# Sequence variants of an antibody Fv against a Sulfolobaceae thiamine-binding domain protein

The binder, an antibody Fv, covers a largely helical, highly charged surface of a thiamine-binding protein domain-containing protein from Sulfolobaceae, together with an adjoining strand and loops. All structures and binding outcomes here come from computation, not experiment.

Target sequence: MKVLVDIAVEPLGTSSTSISKYVKKVFEILDRRGIRYYPAPSMTTIELDDITQLGYLLKEINDELEKMGVKRVVTLLKIDDRRDKENSIDHKLEVIKK

Starting design: VH: QVQLVQSGAEVKKPGASVKVSCKASGYTDDYLPSHWVRQAPGQGLEWMGRIELVPGVTKYAPRLQDRVTMTRDTSTSTVYMELSSLRSEDTAVYYCARLILEGGRLDWVWGQGTTVTVSS VL: DVVMTQSPLSLPVTLGQPASISCKSSQSLDFGPGLTRLNWFQQRPGQSPRRLIYKVSKRASGVPDRFSGSGSGTDFTLKISRVEAEDVGVYYCMQSTYDPYTFGQGTRLEIK

Co-folded model of the target and the binder:
Amino acid sequence: MKVLVDIAVEPLGTSSTSISKYVKKVFEILDRRGIRYYPAPSMTTIELDDITQLGYLLKEINDELEKMGVKRVVTLLKIDDRRDKENSIDHKLEVIKK
Amino acid sequence: QVQLVQSGAEVKKPGASVKVSCKASGYTDDYLPSHWVRQAPGQGLEWMGRIELVPGVTKYAPRLQDRVTMTRDTSTSTVYMELSSLRSEDTAVYYCARLILEGGRLDWVWGQGTTVTVSS
Amino acid sequence: DVVMTQSPLSLPVTLGQPASISCKSSQSLDFGPGLTRLNWFQQRPGQSPRRLIYKVSKRASGVPDRFSGSGSGTDFTLKISRVEAEDVGVYYCMQSTYDPYTFGQGTRLEIK
């Protein structure tokens, strides 16, 4: 079963008013790791095979943003580890569909 | 540039195990998953599973999950695939592959393949 | 498991002419805009596979622009605008949206 994580990666202290390059970097990292994700206006939902992947994902994100000049990153997480039945982005979207 | 070098060909008897190695040379990104894909003679490609060098999390194809084990050695940037209880239908070329990001594009880099022959 | 079905399985093509390969999945691969993980691989005779297309339509590094991918839902297409001699080989679609990843059975492209 998957662990669902809502993630918002917020670079701080940048001199640019555009954050799109940092958001693009995060999606590139998710893509190369083979992580399924669904972007929403304020957060992105991701699927992990195991919660231990989260720490390493966050480290890579922060390391890559540092290479791009970001000295401080604040990340918000909501972790949904459901073990009683299947938990996926597809199921969440079906439940709330209007 | 990343190159993936696999261990040499193996001949095994039914019931034995085989362990194939795949070492990355050049720069590697240990966060990227490595995949194993096999191709029986004259057949198509079959995905066997993936392993991340860091943290070492695995996912196996359900058809193989009771016989396949993937491991890694982060100090040498090497991943391993071990297949146990070999049968003649396991005769195949075994490929490792790793995802890379190059010039803003996402590529699979493949090893050269390792031929495993299972015969009595 | 998602079953991937390719057609045709054998594709003789005259040099310089277009070629088209269809790939159909047993269930929708739609997920979100630009997030469908449908891949095309090429395997030249005696070689390891290489990726041509990912996310339906994005070309991998070093892939000529004569290769293009399209499609959505369950129906996907690889097109070669002008076939060259180096294009001989077997072409596979693969979905990586759902575990396990699954390949189509392959399309052999030959110059006639």

Binder residues carry the prefix H: (heavy chain) or L: (light chain), and target residues have none. Numbering is sequential along each chain.

Initially, the heavy chain lies over the helical residues D31 to R33, Q53, Y56 and E60. The light chain follows G34 to P39 and also reaches D31, K2, I89 and D90. Each variant is made from, and compared with, the best design so far, called the working design.

## L:D99Q

With L:D99Q included, the binder is predicted to track the working design closely. In CDR-L3, the aspartate forms a salt bridge with K2 but lies near the acidic D49, whereas glutamine only grazes D49. Losing an attraction and a repulsion together may cancel out. The aspartate stays.

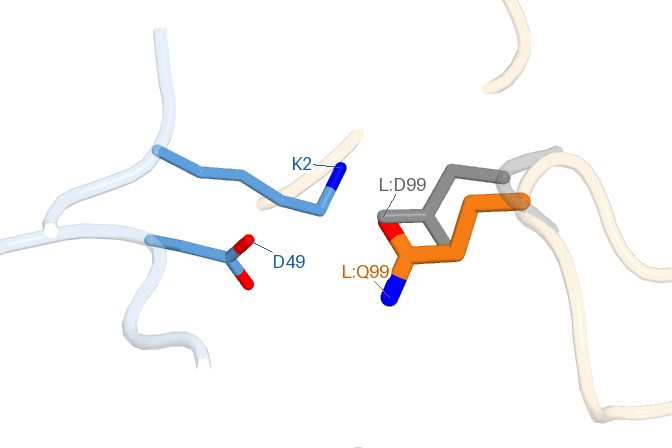
L:D99Q beside K2 and D49, with the old side chain gray, the new one orange and target residues blue. Only one of the repeated predictions is pictured each time, with dashes for its possible hydrogen bonds; some don't hold up in repeat predictions, and the text doesn't count them.

## H:V54L

The H:V54L change helps predicted binding. Both side chains rest against Y56 from CDR-H2, and the neighboring H:P55 gains a contact with T52. The longer leucine plausibly fits the aromatic ring better while keeping the contact nonpolar. The change is carried forward.

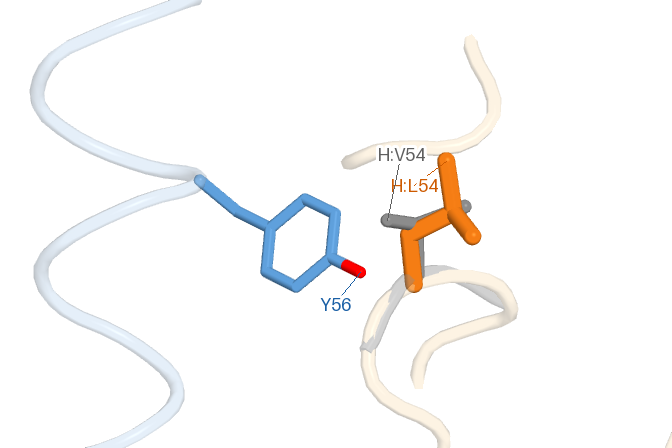
H:V54L beside target residue Y56.

## H:L99P

Scoring of H:L99P against the target places it above the working design in predicted binding. This CDR-H3 position touches R32 before and after, so the contacts do not explain the gain. Proline restricts the backbone and may steady the loop. It joins the working design.

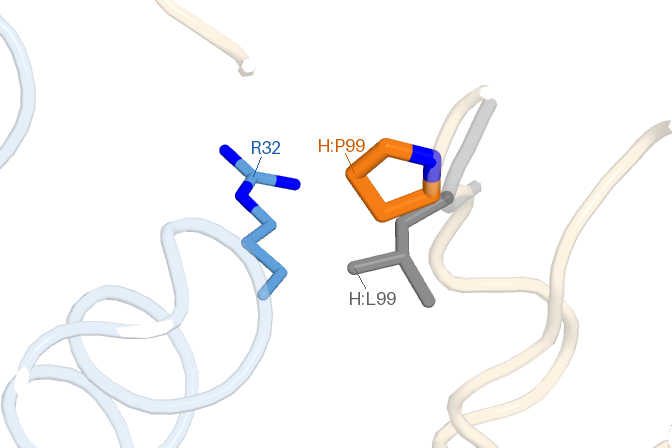
H:L99P beside target residue R32.

## L:G32A

With L:G32A, the modelled binder appears to hold the target about as tightly. The added methyl group turns a glancing CDR-L1 contact with Y38 into fuller packing. Possibly offsetting this, the H:D29 salt bridge to R32 disappears, as does the packing of L:L35 against P39 and L:Y98 against D90. The variant is set aside.

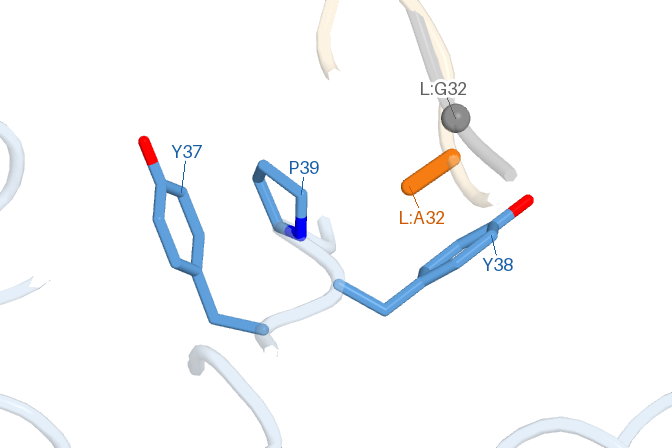
L:G32A alongside Y37, Y38 and P39 of the target.

## H:Y31R + L:F31L

The expected effect of H:Y31R + L:F31L is weaker binding. In CDR-H1, tyrosine lies against R33, Y56 and E60. Arginine keeps the E60 contact and pairs with D63, but gives up Y56 and brings positive charge near R32 and R33. In CDR-L1, phenylalanine spans R36, Y37, I89 and D90, while leucine reaches only R36.

Elsewhere, L:K55 gains packing against D31 and H:D29 loses its bridge to R32. Removing either aromatic ring could account for the decline, and neither change is kept.

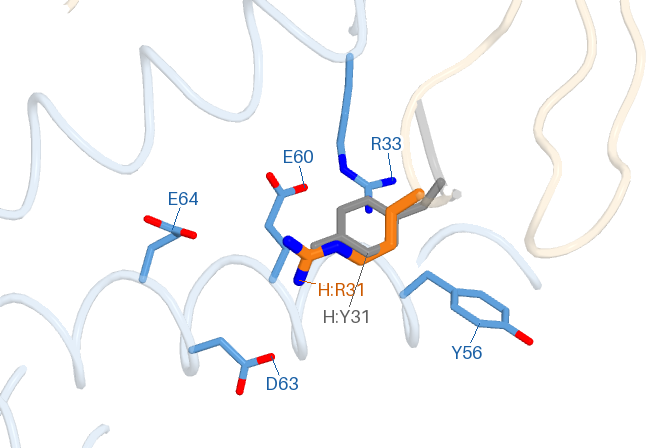
H:Y31R among target residues R33, Y56, E60, D63 and E64.

## L:L35N

A binder carrying L:L35N is predicted to perform much like the working design. The CDR-L1 leucine covers Y37 and P39. Asparagine loses P39 but stays against Y37 and hydrogen-bonds to its backbone, apparently an even trade. Leucine is retained.

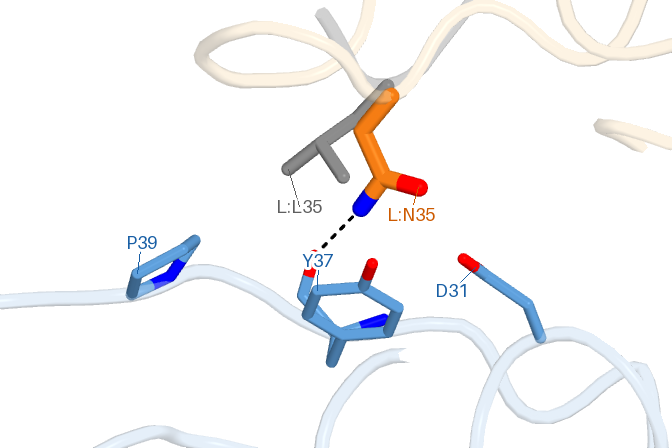
L:L35N with target residues D31, Y37 and P39.

## H:P99E + L:R37L

The H:P99E + L:R37L pair severely hurts predicted binding. The variant cannot be placed reliably on the target, so its contacts are unknown. It removes the proline next to R32 and a CDR-L1 arginine that forms a salt bridge with D31 and hydrogen bonds to the backbone of G34 and I35. A leucine side chain can make none of these polar bonds, although the heavy-chain change may also contribute. Both are discarded.

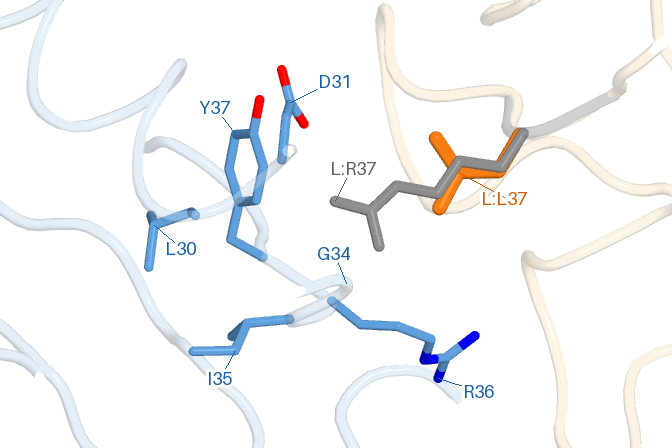
L:R37L laid onto the earlier design's pose, near L30, D31 and G34 to Y37.

## L:R37E

Computed binding for L:R37E falls below that of the working design. Glutamate loses the arginine's backbone hydrogen bonds and its packing against G34, and faces D31 with a like charge. This single change suggests that the site prefers a positively charged hydrogen-bond donor. Arginine stays.

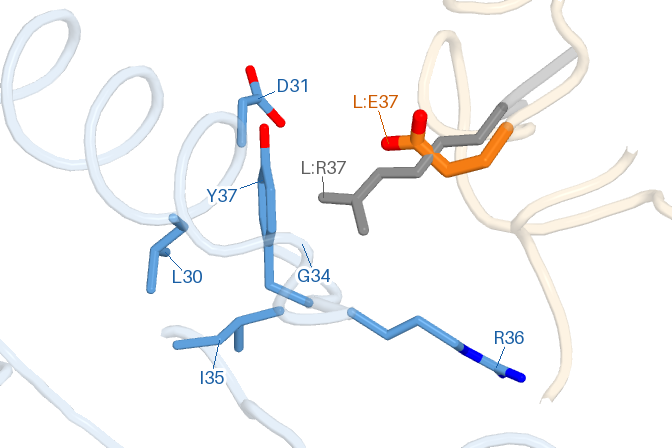
L:R37E near target residues L30, D31 and G34 to Y37.

## H:D29E + H:K59Y

With H:D29E + H:K59Y, the binder is predicted to bind about as tightly. In CDR-H1, the longer acid keeps the R32 salt bridge but lies near E64 as well as E60. In CDR-H2, tyrosine removes a positive charge near K2 yet finds no lasting contact. L:Y98 also loses its packing against D90. Small effects may balance, and neither change is adopted.

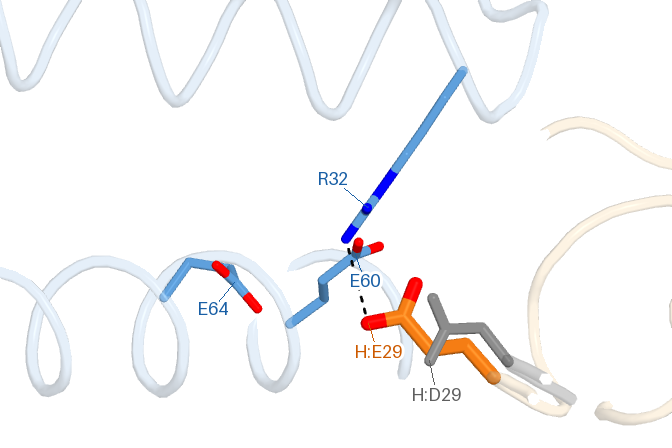
H:D29E with target residues R32, E60 and E64.

## H:L32Q

The expected effect of H:L32Q is stronger binding. Leucine touches R32 and R33 from CDR-H1, and glutamine keeps only R32. Its neighbor H:Y31 exchanges contact with R33 for packing and a hydrogen bond with the target's K59.

The gain comes even though H:D29 loses its R32 bridge and approaches E64, and L:Y98 loses packing against D90. A polar side chain may suit these charged surroundings better, or the benefit may come through H:Y31. The change is carried forward.

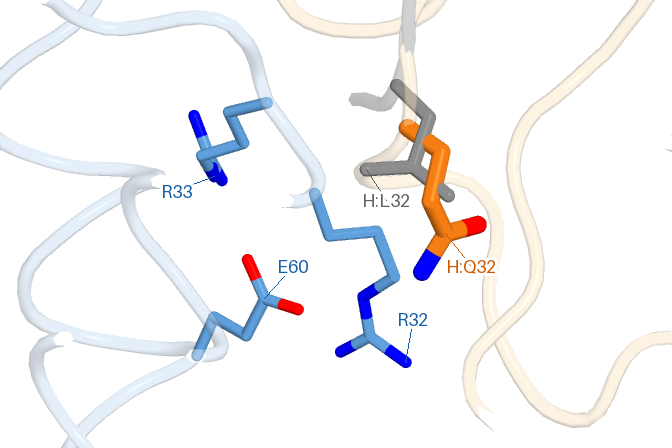
H:L32Q with target residues R32, R33 and E60.

## H:K59L

With H:K59L in place, predicted binding stays close to that of the working design. Leucine removes the like charge near K2 but only brushes D49. Together with the earlier tyrosine variant, this suggests a tolerant position. Lysine remains.

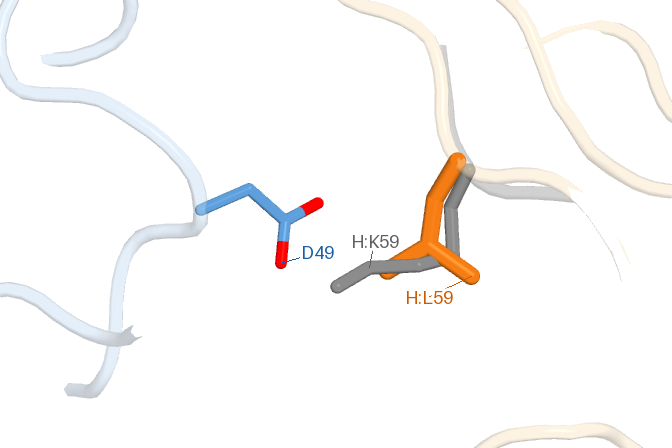
H:K59L beside target residue D49.

## H:V57K + H:L106Q

The H:V57K + H:L106Q pair greatly hurts modelled binding. In CDR-H2, valine contacts D50 and Q53, while lysine keeps only D50. In CDR-H3, leucine lies against D31 and R32, while glutamine touches and hydrogen-bonds to D31 but leaves R32.

H:Q32 gains a hydrogen bond to E60, but H:Y31 loses Y56 and L:Y98 loses its hydrogen bond to D90. The new polar bonds seem a poor substitute for the lost packing, though the two changes cannot be judged separately. Neither is kept.

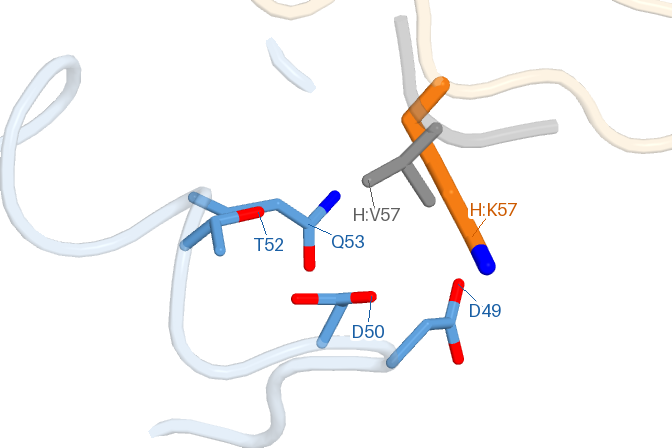
H:V57K among target residues D49, D50, T52 and Q53.

## L:G32A in the H:Q32 background

Scoring of L:G32A in this background puts its predicted binding level with the working design. Alanine again settles against Y38, now joined by L:P33, while L:Y98 loses its hydrogen bond to D90. These effects may offset each other, and the working design is unchanged.

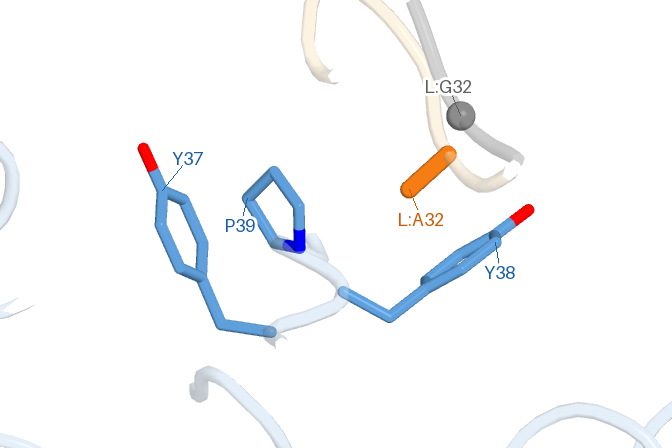
L:G32A next to target residues Y37, Y38 and P39.

## H:L101A

With H:L101A, the modelled binder appears to bind about as tightly. Alanine preserves this CDR-H3 position's contact with E28 and also touches R32, while H:Q32 gains a hydrogen bond to E60. The bulk of leucine seems dispensable, but the change is not adopted.

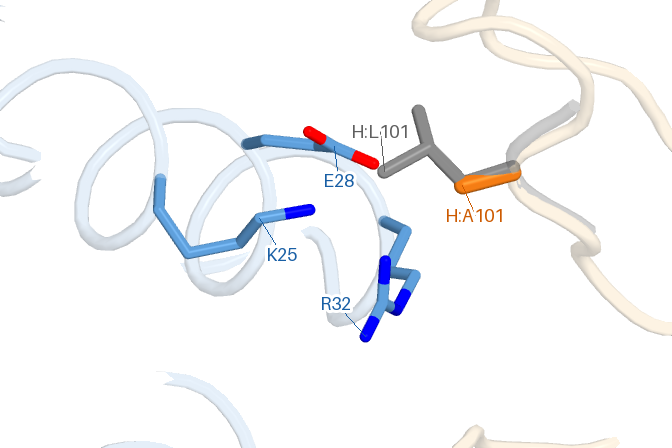
H:L101A with target residues K25, E28 and R32.

## H:R50N

H:R50N is expected to make binding neither stronger nor weaker. The CDR-H2 arginine pairs with D49 but sits near K2, and asparagine makes no persistent contact. H:Q32 again gains a hydrogen bond to E60. As at L:D99, attraction and repulsion may roughly cancel. Arginine is retained.

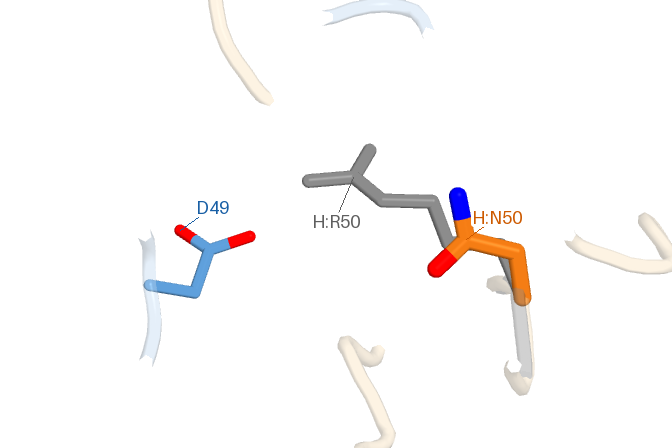
H:R50N beside target residue D49.

## L:G32A + L:T97Q

With L:G32A + L:T97Q included, the binder is predicted to outbind the working design. Alanine rests against Y38, and in CDR-L3 glutamine replaces a backbone hydrogen bond to R36 with packing against that residue. L:F31 trades D90 for Y38, L:Y98 gains packing against D90, and L:R37 loses its contacts with G34.

Because L:G32A alone is neutral in the same background, L:T97Q appears necessary for the gain, either by itself or in cooperation with the alanine. Both changes are carried forward.

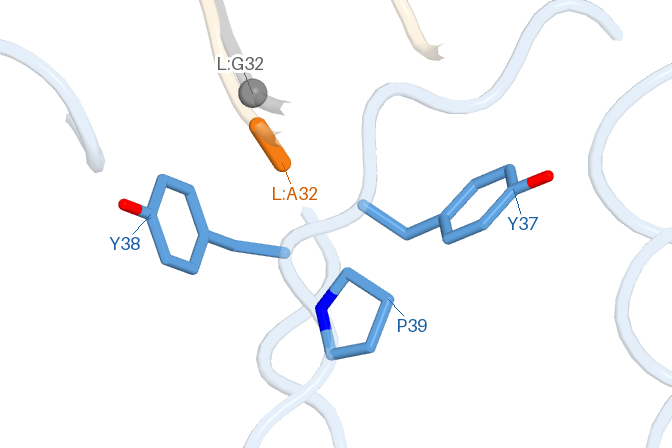
L:G32A in the paired variant, with target residues Y37, Y38 and P39.

## H:S34T

The H:S34T change is neutral for predicted binding. Neither side chain at this CDR-H1 position engages the target consistently, which probably explains why an extra methyl group matters little. Serine stays.

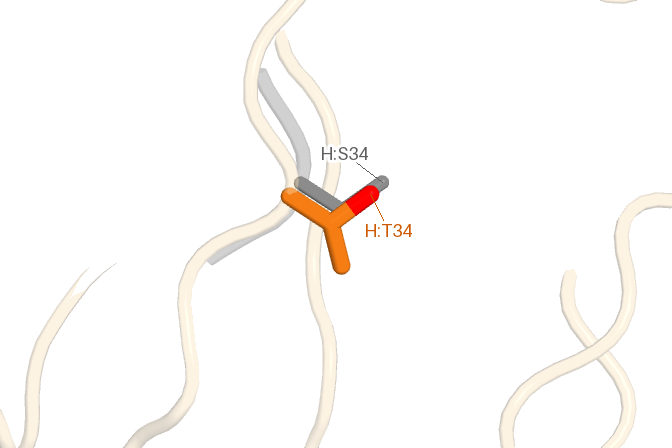
H:S34T, with no target residue close enough to be drawn.

## L:D99E

Computed binding for L:D99E is level with the working design. Glutamate reproduces both the K2 salt bridge and the like charge near D49. Elsewhere, H:K59 gains packing against D49 and H:L101 against R32, while L:R37 loses its hydrogen bond to I35 and L:Q97 its contact with R36. The exchange seems even, and aspartate is kept.

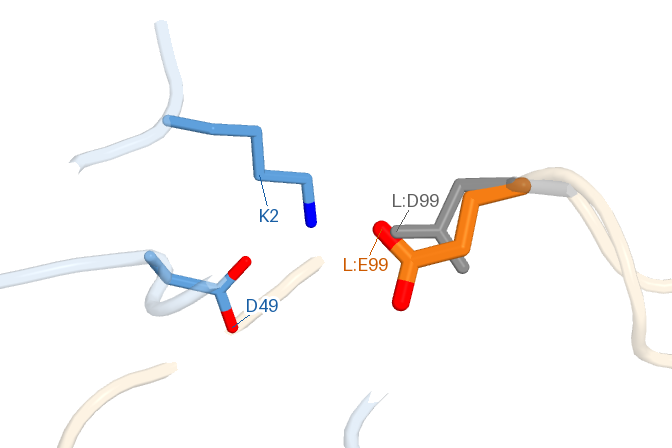
L:D99E with target residues K2 and D49.

## The resulting design and the target's preferences

The best design carries H:L32Q + H:V54L + H:L99P + L:G32A + L:T97Q. It is predicted to bind far better than the starting design, and its interface is modelled with confidence.

Final design: VH: QVQLVQSGAEVKKPGASVKVSCKASGYTDDYQPSHWVRQAPGQGLEWMGRIELLPGVTKYAPRLQDRVTMTRDTSTSTVYMELSSLRSEDTAVYYCARPILEGGRLDWVWGQGTTVTVSS VL: DVVMTQSPLSLPVTLGQPASISCKSSQSLDFAPGLTRLNWFQQRPGQSPRRLIYKVSKRASGVPDRFSGSGSGTDFTLKISRVEAEDVGVYYCMQSQYDPYTFGQGTRLEIK

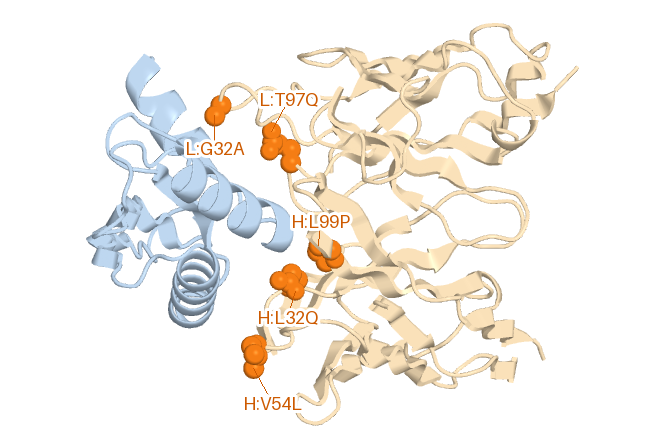
The final complex, with the target pale blue, the binder pale orange and side chains that differ from the start as orange spheres.

Over the helices, the predictions favor leucine at H:54 against Y56, with proline at H:99 and glutamine at H:32 beside R32. Along R36 to Y38, they favor glutamine at L:97 together with alanine at L:32. The clearest charge preference is for arginine at L:37, facing D31 and the nearby backbone.

The predictions also support keeping aromatic rings at H:31 and L:31 and nonpolar side chains at H:57 and H:106, although that evidence comes only from paired changes. H:50, H:59 and L:99, near the opposite charges of K2 and D49, tolerate the substitutions tried, as do H:29, H:34, H:101 and L:35. The changes to avoid are those that put an acid against D31 or give up broad packing for an isolated salt bridge or hydrogen bond.